# Reading an acidic loop and its greasy neighbor on a Streptomyces ADF-family protein

The most distinctive residue of this site is a glutamate: the second of an adjacent pair on a loop, followed directly by alanine, tyrosine, phenylalanine and lysine. It offers a binder negative charge, with aromatic and greasy surface right beside it. The target is an actin-binding ADF-family protein from Streptomyces, possibly one domain of it, and the binder is an antibody Fv.

Structures and outcomes alike are computed: each effect is a prediction model's judgment of the interface, and no experiment has confirmed any of them.

Target sequence: MDVDEQCMVKADEVKAGKHRYLILKLNDRSTEIVVEKVGDSGDYDAFVADLPASECRWGVYGFDFQGRRLCLITWSPEEAYFKERMVQATCRNDLRRALWSITDEVQAIDYDEVSYEVVSQKVRRGR

Starting binder, heavy then light variable domain: VH: QVQLVQSGAEVKKPGASVKVSCKASGYTFKSHEINWVRQAPGQGLEWMGWIDPYNGKTNYAQKVQGRVTMTADTSTSTAYMDLRSLRSDDTAVYYCARKSENMTRRRGVDSFVWGQGTTVTVSS VL: DIVMTQTPLSLSVTPGQPASISCKSSQSLLLLGLFDLLYWYLQKPGQPPQLLIYEASNRFSGVPDRFSGSGSGTDFTLKISRVEAEDVGIYYCMQLWVKPPTFGQGTKVEIK

The predicted pose of the binder on its target:
Amino acid sequence: MDVDEQCMVKADEVKAGKHRYLILKLNDRSTEIVVEKVGDSGDYDAFVADLPASECRWGVYGFDFQGRRLCLITWSPEEAYFKERMVQATCRNDLRRALWSITDEVQAIDYDEVSYEVVSQKVRRGR
Amino acid sequence: QVQLVQSGAEVKKPGASVKVSCKASGYTFKSHEINWVRQAPGQGLEWMGWIDPYNGKTNYAQKVQGRVTMTADTSTSTAYMDLRSLRSDDTAVYYCARKSENMTRRRGVDSFVWGQGTTVTVSS
Amino acid sequence: DIVMTQTPLSLSVTPGQPASISCKSSQSLLLLGLFDLLYWYLQKPGQPPQLLIYEASNRFSGVPDRFSGSGSGTDFTLKISRVEAEDVGIYYCMQLWVKPPTFGQGTKVEIK
Repeated sequence: MDVDEQCMVKADEVKAGKHRYLILKLNDRSTEIVVEKVGDSGDYDAFVADLPASECRWGVYGFDFQGRRLCLITWSPEEAYFKERMVQATCRNDLRRALWSITDEVQAIDYDEVSYEVVSQKVRRGR
Repeated sequence: QVQLVQSGAEVKKPGASVKVSCKASGYTFKSHEINWVRQAPGQGLEWMGWIDPYNGKTNYAQKVQGRVTMTADTSTSTAYMDLRSLRSDDTAVYYCARKSENMTRRRGVDSFVWGQGTTVTVSS
Repeated sequence: DIVMTQTPLSLSVTPGQPASISCKSSQSLLLLGLFDLLYWYLQKPGQPPQLLIYEASNRFSGVPDRFSGSGSGTDFTLKISRVEAEDVGIYYCMQLWVKPPTFGQGTKVEIK
């Protein structure tokens, strides 16, 4: 799976504190991971609102706990098409390799699992 | 139990509008798309579009683009489909549907739970 | 959009005889060489569609074993080994490769 160069550029900008978060998606042909949106709001609920109920995404969110922690959030909702979820699952190694600045990973299948409380707790534990 | 209950049958004249409601129960309404599908008499099923109640995002089929508005009211767990500038070929049964809860992380069975349907008749 | 083409559009069957319905897609529905994202539905008179076959060949829970699906890629077949009176209705194939899902035209199955 190809990862568009802007994914790496924008992820580094989130790590550096220029942006708060990044939303990535598969392009329409499912051949490349691309940037969908860059977000600057410090309100975590703005990030959650950018995650569609029935489509797969990746989030890259910068948490400020004793330093900037860059969390890759794999959004794989239960109502997403089987094809999209399966293709997303095959992308993990390529995406991890491309986004070397990621410090934490979380997978979420519904809005409870992607809540600030759940995700921030996992990041603080270093997982 | 997931349940979708639609508003009753409508008779309309060409050029009018119709708004069909779809009341959802048995699940967290905000977290699941509502899809709209129609079926003209003696014809097959035709996808019209969907709405994501979480953020209000919609996607409409090209054939109805510009004439349809889909909305969702999370306080009443109700989705709406508003079709304007009605023509005689809009005569159909209109269904709301959402994907089944039978899906698991290991395996998805892509299916839909359907509303009972709403008959819309457009005639002079 | 992916175009789904069913043949025949109408089928009149003597009870107890077999029926066969063809579905062709405008592009391959085979994912990862493993999963055909093709689904068969039956719509009985006055009812919404009900799932019969998922992923080309798997019977959904409670579907009798006289129903079988086969095929891969672009060409798919639904077979009913012995048609019963309760099998009357309109049969649809549907793709879930990409949004929006699209349906075949439907095949009306009637008893002679």

Numbering runs sequentially along each chain; H: and L: mark binder residues, and residues without a prefix belong to the target. The glutamate is E79. In the starting model H:H32 hydrogen-bonds to it, H:R98 forms a salt bridge with it, and H:K99 sits close by. The light chain covers Y81, F82, K83 and M86, while the heavy chain's CDR-H1 and CDR-H2 reach A49 and Y111. Each mutant below is compared with the baseline, the best design so far.

## CDR-H3 and the light chain over Y81, F82 and K83

The first mutant is H:G108Q, in CDR-H3. It is expected to enhance affinity and becomes the baseline. Glycine has no side chain and makes only slight contact with F82. Glutamine lies against F82, and its side chain hydrogen-bonds to the backbone of A80 and to R85. A longer polar side chain probably helps here because it can use both the greasy surface and the polar groups around it.

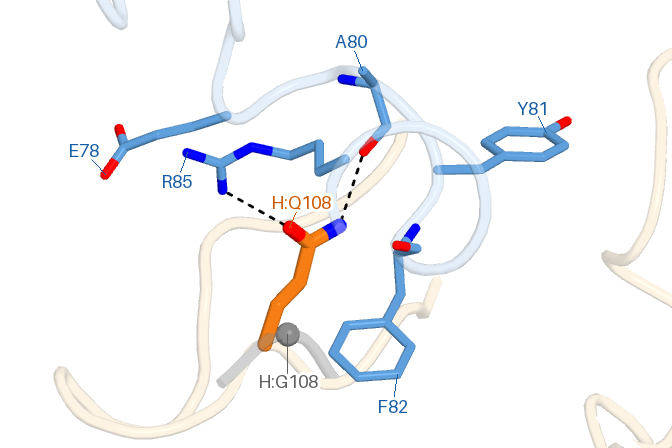
Close-up of H:G108Q with target residues A80, F82 and R85 among those drawn; the old side chain is gray, the new one orange and the target blue. In every panel, a dashed line is a polar contact in that particular model; the text follows the consensus of the predictions, so the two can differ.

Next comes L:L31Y, in CDR-L1. Predicted affinity decreases, so the baseline stays. The leucine rests against F82, K83 and M86, a largely greasy patch. The tyrosine's placement is too uncertain to read. One possible reason is its bulk, which may not fit these surroundings as they stand, though that is no verdict on tyrosine in general.

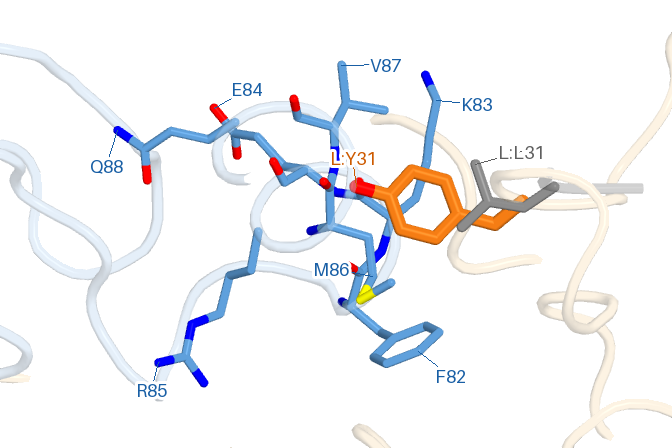
Close-up of L:L31Y, laid onto the earlier design's pose, near F82, K83 and M86.

In CDR-L3, the replacement is L:K99M. It is expected to reduce affinity sharply, and the baseline is kept. The lysine hydrogen-bonds to S54, pairs with the negative charge of E55 and lies along Y81. Methionine is of similar length but has no charge, so the likely cost is the lost attraction to E55. No reliable pose shows what the methionine does instead.

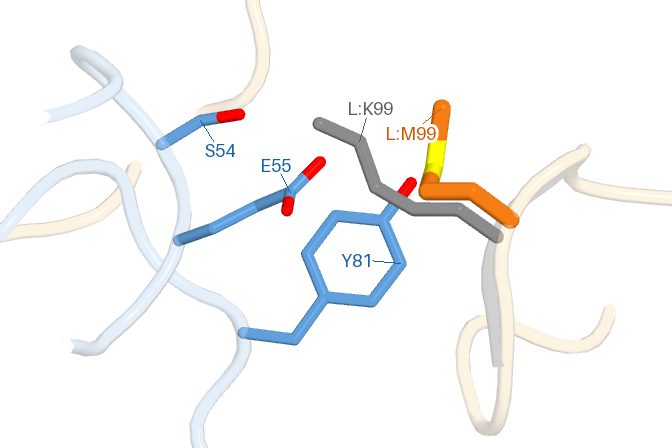
Close-up of L:K99M, laid onto the earlier design's pose, with S54, E55 and Y81.

Two positions further along CDR-L3 is L:P101K. Predicted affinity decreases by a large margin, leaving the baseline unchanged. The proline sits against Y81, and the model gives no dependable position for the lysine. A compact, nonpolar residue probably suits the face of this tyrosine better than a long, charged one.

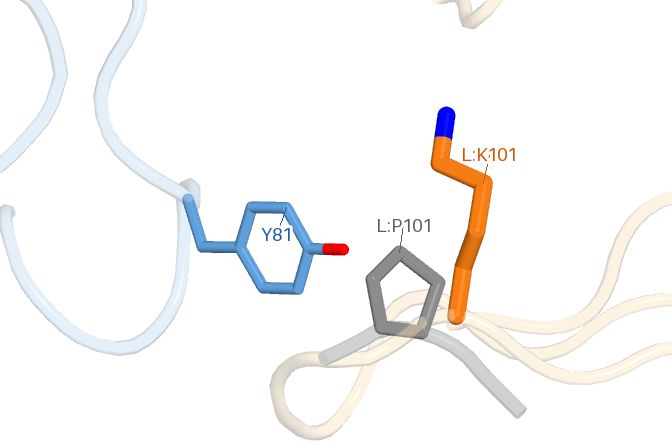
Close-up of L:P101K beside Y81.

## From E79 across to Y111

One mutant combines H:K30Y in CDR-H1, H:R98E and H:R107L in CDR-H3, and L:L96H in CDR-L3. It is expected to reduce affinity greatly, and the baseline stands. H:R98 forms a salt bridge with E79, and L:L96 rests against Y81; H:K30 and H:R107 make only slight contact with Y111 and F82. None of the new side chains can be placed with confidence. H:R98E would set a negative charge near E79, a plausible source of repulsion, but the four replacements cannot be separated.

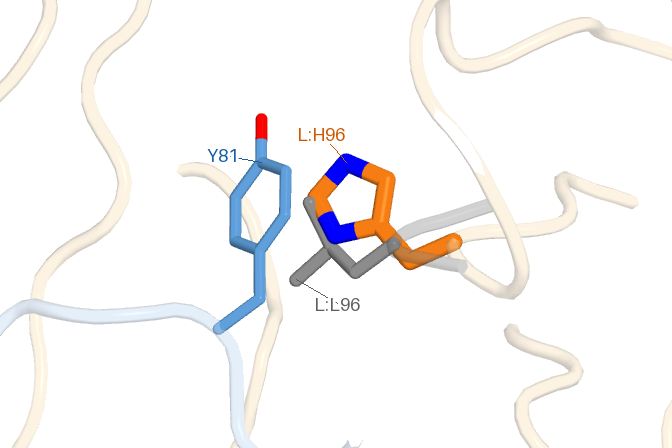
Close-up of L:L96H beside Y81.

The following mutant joins H:S31N in CDR-H1, H:Y54R in CDR-H2 and L:L96M in CDR-L3. Predicted affinity increases, and all three changes enter the baseline. H:N31 lies against Y111 as the serine did, and L:M96 keeps the leucine's place on Y81. H:R54 stays on Y111 but gives up the tyrosine's contacts with V48 and A49. The contact list therefore does not account for the gain. The flat, charged end of arginine may suit the Y111 ring, but no single change can be credited.

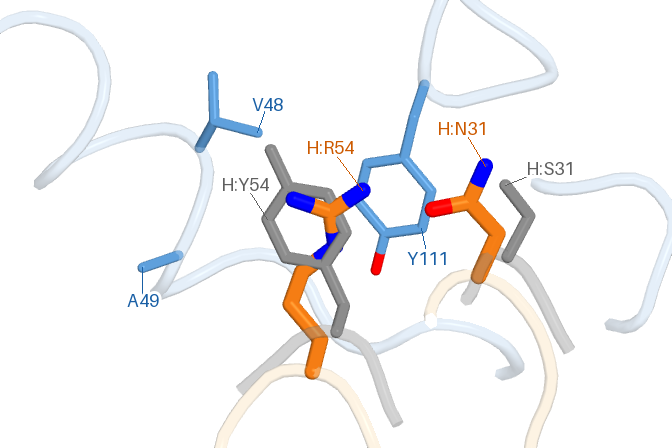
Close-up of H:Y54R and H:S31N with V48, A49 and Y111.

## The light chain over F82, K83 and M86

Three light-chain changes come together here: L:F35Y and L:L37F in CDR-L1, and L:W97L in CDR-L3. This mutant is expected to reduce affinity, so none is kept. Contact actually widens at two positions: L:Y35 adds M86 to F82, and L:F37 touches F82 and M86 as well as K83. L:L97 still rests on K83, but the hydrogen bond from the tryptophan's backbone to K83 is gone. That loss may outweigh the extra greasy contact, though the trio hides which change matters.

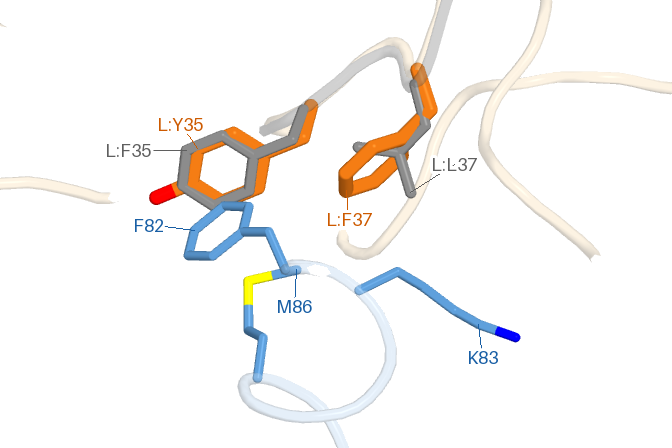
Close-up of L:L37F and L:F35Y with F82, K83 and M86.

The replacement L:K99R returns to CDR-L3. Predicted affinity stays about level, and the baseline keeps its lysine. In the current model L:K99 hydrogen-bonds to S54 and lies against Y81. Arginine does both and adds a salt bridge with E55. Since both side chains are long and positively charged, the near tie makes sense as a like-for-like exchange.

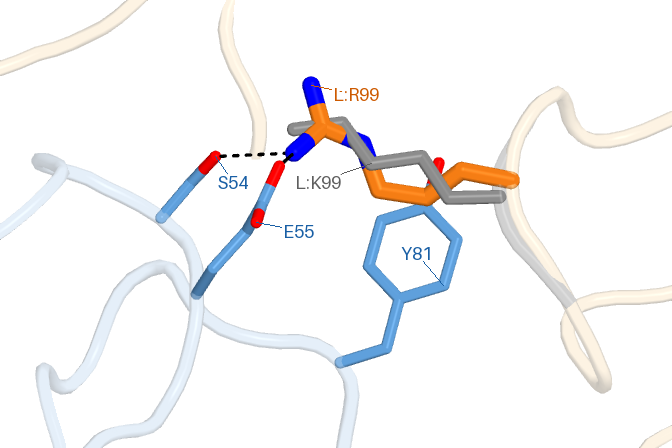
Close-up of L:K99R with S54, E55 and Y81.

## The A49 helix end, S54 and the Y111 edge

Four changes arrive at once: H:E33T in CDR-H1, H:N55Q in CDR-H2, L:L31Y in CDR-L1 and L:V98E in CDR-L3. Predicted affinity increases, and the whole set joins the baseline. H:E33 hydrogen-bonds to S54 but crowds E55 with a like charge; H:T33 removes that charge and makes a hydrogen bond from its backbone to E79. H:N55 had little hold on A49, whereas the side chain of H:Q55 hydrogen-bonds to the backbone of A49 and D50 and rests on P52. L:Y31 covers F82, K83 and M86, and L:E98, like the valine, only grazes Y81. Relieving the repulsion at E55 may contribute, but the gain belongs to the set. L:Y31 was unfavorable alone in an earlier background, so its value seems to depend on its surroundings.

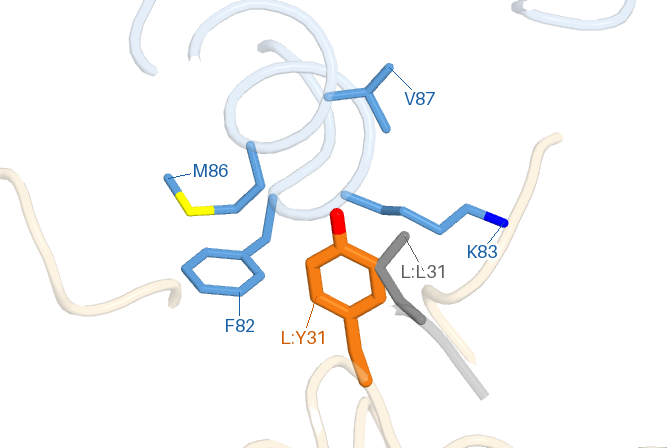
Close-up of L:L31Y with F82, K83 and M86.

Now H:R54I is tried alone in CDR-H2. It is expected to reduce affinity sharply, so arginine remains. H:R54 touches both A49 and Y111; isoleucine keeps only Y111. New contacts from H:K30 and H:N31 to Y111 do not make up for this in the prediction. The likely shortfall is that isoleucine lacks arginine's flat, charged end.

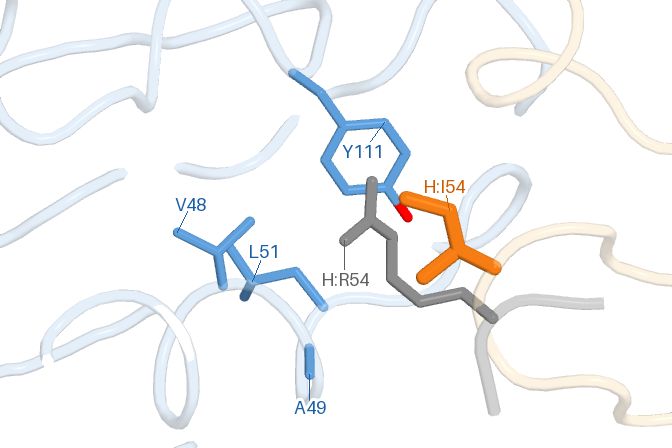
Close-up of H:R54I with A49, L51 and Y111.

Another mutant combines H:N31K and H:T33V in CDR-H1, H:N102S in CDR-H3 and L:L37Y in CDR-L1. Predicted affinity decreases strongly, and the baseline is retained. Before the change, H:N31 rests on Y111, H:T33 hydrogen-bonds to E79 through its backbone, L:L37 lies on F82 and H:N102 makes slight contact with E78. Afterward, no pose is firm enough to interpret. Valine does remove a polar side chain close to E79, which may hurt, but the blame cannot be divided.

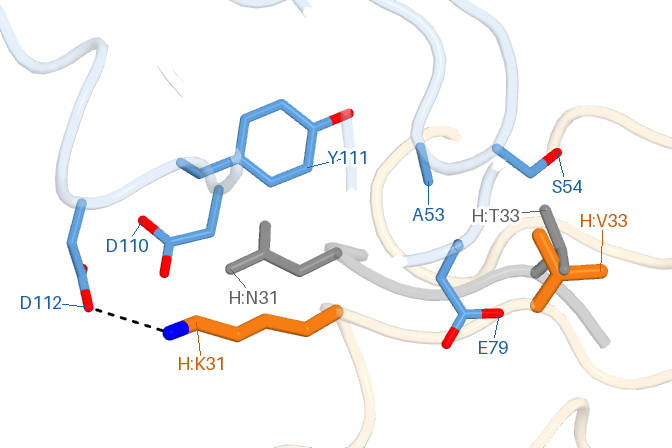
Close-up of H:N31K and H:T33V with S54, E79 and Y111.

With H:Q55Y in CDR-H2, H:R106K in CDR-H3 and L:F35I in CDR-L1, the mutant is expected to reduce affinity, and the baseline carries on. H:Y55 lies against A49 and Y111, but the glutamine's hydrogen bonds to the backbone of A49 and D50 disappear, along with its contact with P52. L:I35 still rests on F82, and H:R106 had little contact to lose. Trading glutamine's polar reach for an aromatic ring is a reasonable suspect, though not an isolated one.

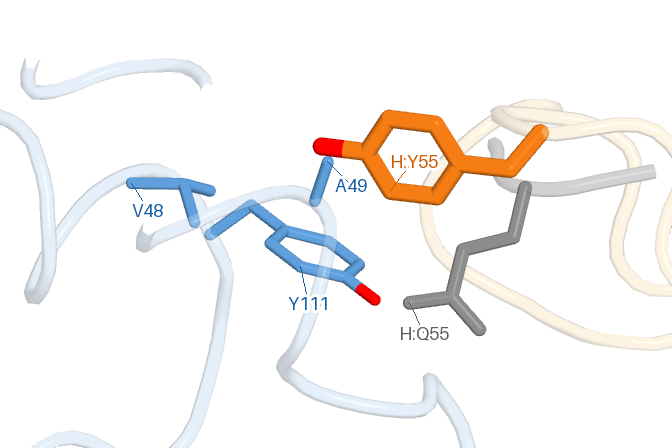
Close-up of H:Q55Y, with the old binder laid onto the new pose, near V48, A49 and Y111.

## The outer charges and the CDR-L1 tip

Here H:H32R in CDR-H1, H:R105Y in CDR-H3, L:Y31I in CDR-L1 and L:P101A in CDR-L3 are combined. Predicted affinity decreases severely, so the baseline is untouched. H:R105 forms a salt bridge with E113 and rests on I109; the tyrosine finds no steady partner. H:R32 stays against E79 without the histidine's hydrogen bond, and L:I31 keeps K83 but loses F82 and M86. L:A101 gains a hydrogen bond from its backbone to Y81. Losing the positive charge opposite E113 probably costs something, but the four effects are entangled.

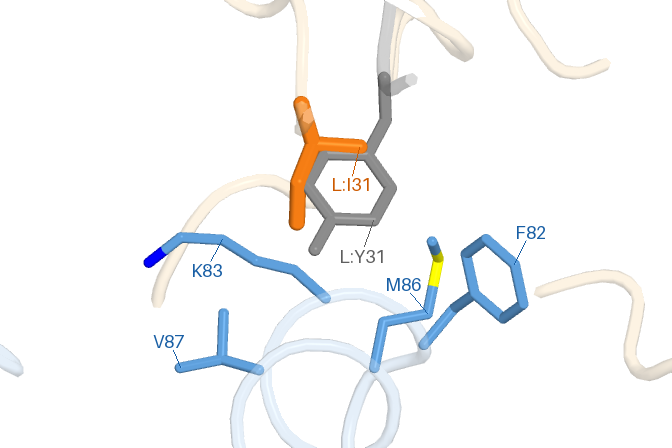
Close-up of L:Y31I with F82, K83 and M86.

The single replacement H:D110E, in CDR-H3, is expected to enhance affinity and is carried forward. Neither aspartate nor glutamate has a steady contact with the target in these models. The only recorded shift is L:L37 coming to rest on K83 as well. Charge is unchanged and the side chain is merely longer, so the contacts leave this gain unexplained.

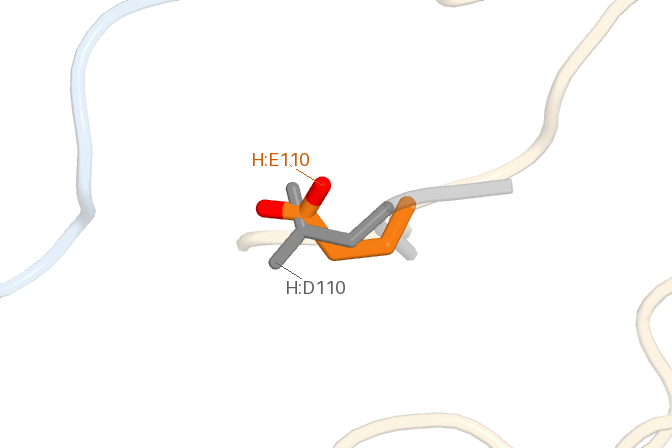
Close-up of H:D110E, with no target residue close enough to be drawn.

H:R54K revisits CDR-H2. Predicted affinity decreases sharply, and arginine stays in the baseline. H:R54 rests on A49 and Y111, while the lysine has no trustworthy placement. Lysine keeps the positive charge, so charge alone seems insufficient; arginine's broader, flat end is the likelier asset.

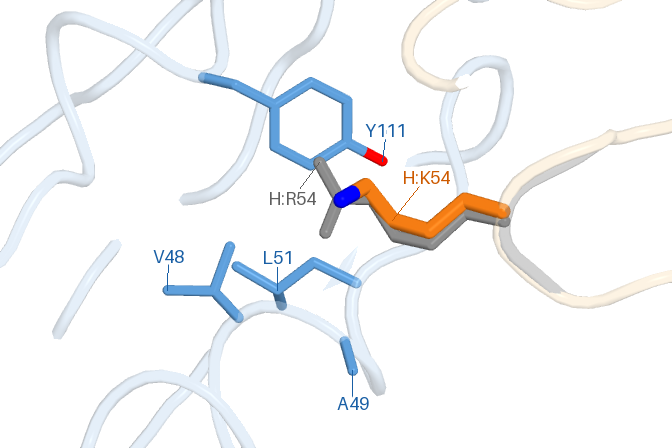
Close-up of H:R54K with A49, L51 and Y111.

The next mutant carries H:K57H in CDR-H2, H:R105K in CDR-H3 and L:Y31E in CDR-L1. It is expected to reduce affinity, and the baseline holds. H:K57 forms a salt bridge with E55, which histidine only brushes. H:K105 stays on I109 but pairs with the target's D110 instead of E113. L:E31 retains F82 and loses K83 and M86, and the backbone hydrogen bond from L:W97 to K83 also vanishes. The weakened pairing with E55 may matter, but it is one change among three.

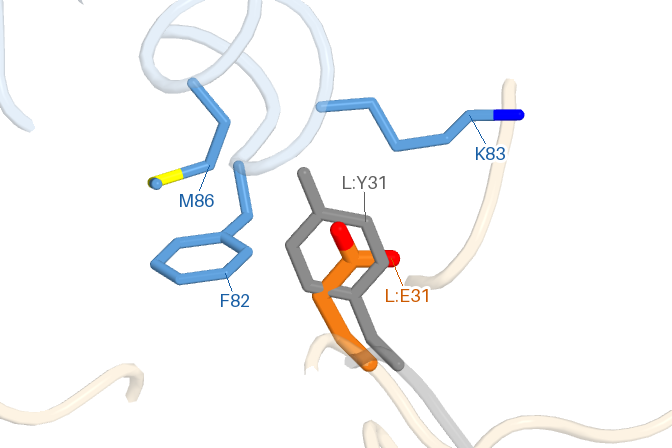
Close-up of L:Y31E, with the old binder laid onto the new pose, near F82, K83 and M86.

Last, H:Q55Y in CDR-H2 is joined by L:Y31W and L:L37E in CDR-L1 and L:K99L in CDR-L3. Predicted affinity decreases greatly, and the baseline stands. The old side chains reach the A49 and D50 backbone (H:Q55), F82 and K83 (L:Y31 and L:L37) and Y81 (L:K99). The new ones have no dependable pose. Putting a charged glutamate where leucine meets F82 is a likely misfit, but not a proven cause.

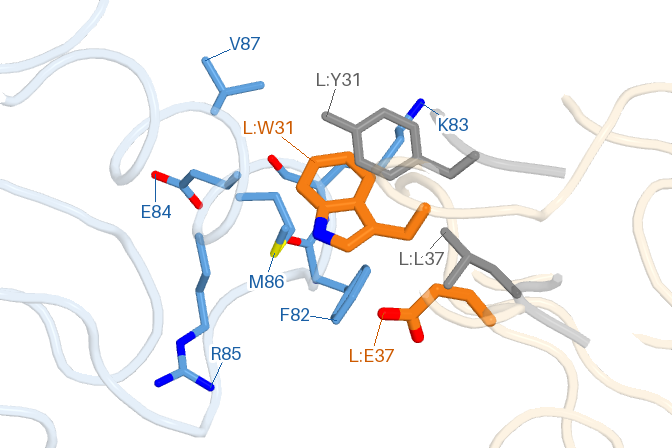
Close-up of L:Y31W and L:L37E, laid onto the earlier design's pose, with F82, K83 and M86.

## What this target wants from a binder

The best design overall is the H:D110E mutant, with every change carried forward before it. Its predicted affinity is far higher than the starting design's, and its modelled interface is confident.

Final binder, heavy then light variable domain: VH: QVQLVQSGAEVKKPGASVKVSCKASGYTFKNHTINWVRQAPGQGLEWMGWIDPRQGKTNYAQKVQGRVTMTADTSTSTAYMDLRSLRSDDTAVYYCARKSENMTRRRQVESFVWGQGTTVTVSS VL: DIVMTQTPLSLSVTPGQPASISCKSSQSLLYLGLFDLLYWYLQKPGQPPQLLIYEASNRFSGVPDRFSGSGSGTDFTLKISRVEAEDVGIYYCMQMWEKPPTFGQGTKVEIK

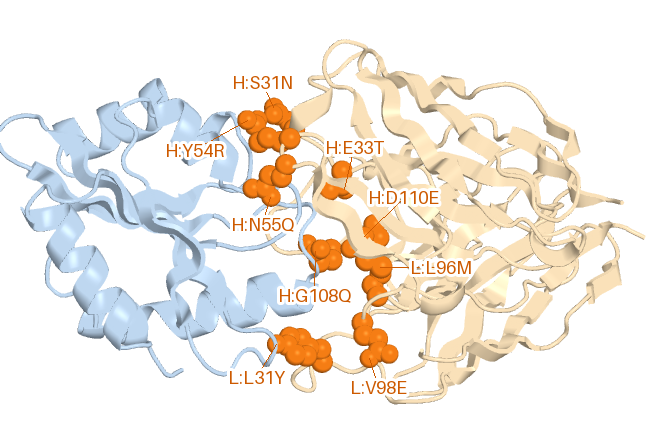
The whole final complex, target pale blue and binder pale orange, with the side chains that differ from the start as orange spheres.

The predictions favor arginine at H:54, against A49 and Y111: isoleucine and lysine each fail there on their own. They favor a long positive side chain at L:99, where lysine and arginine are nearly equal and methionine alone is much worse. Glutamine at H:108 and proline at L:101 also have single-change support, the latter only against lysine.

Other lessons are softer because changes came together. Glutamine at H:55 suits the backbone of A49 and D50, and both mutants with tyrosine there fare worse. Positive residues at H:57 and H:105 match E55 and E113. On the light chain, the predictions favor keeping L:F35, L:L37 and L:W97 over F82 and K83, and tyrosine at L:31 in the final setting only. Glutamate at H:110 is favored for reasons the contacts do not show.

What to avoid is mostly a mismatch of character: uncharged side chains at L:99, a long charged one at L:101 against Y81 and, more tentatively, negative charge facing E55 or E79.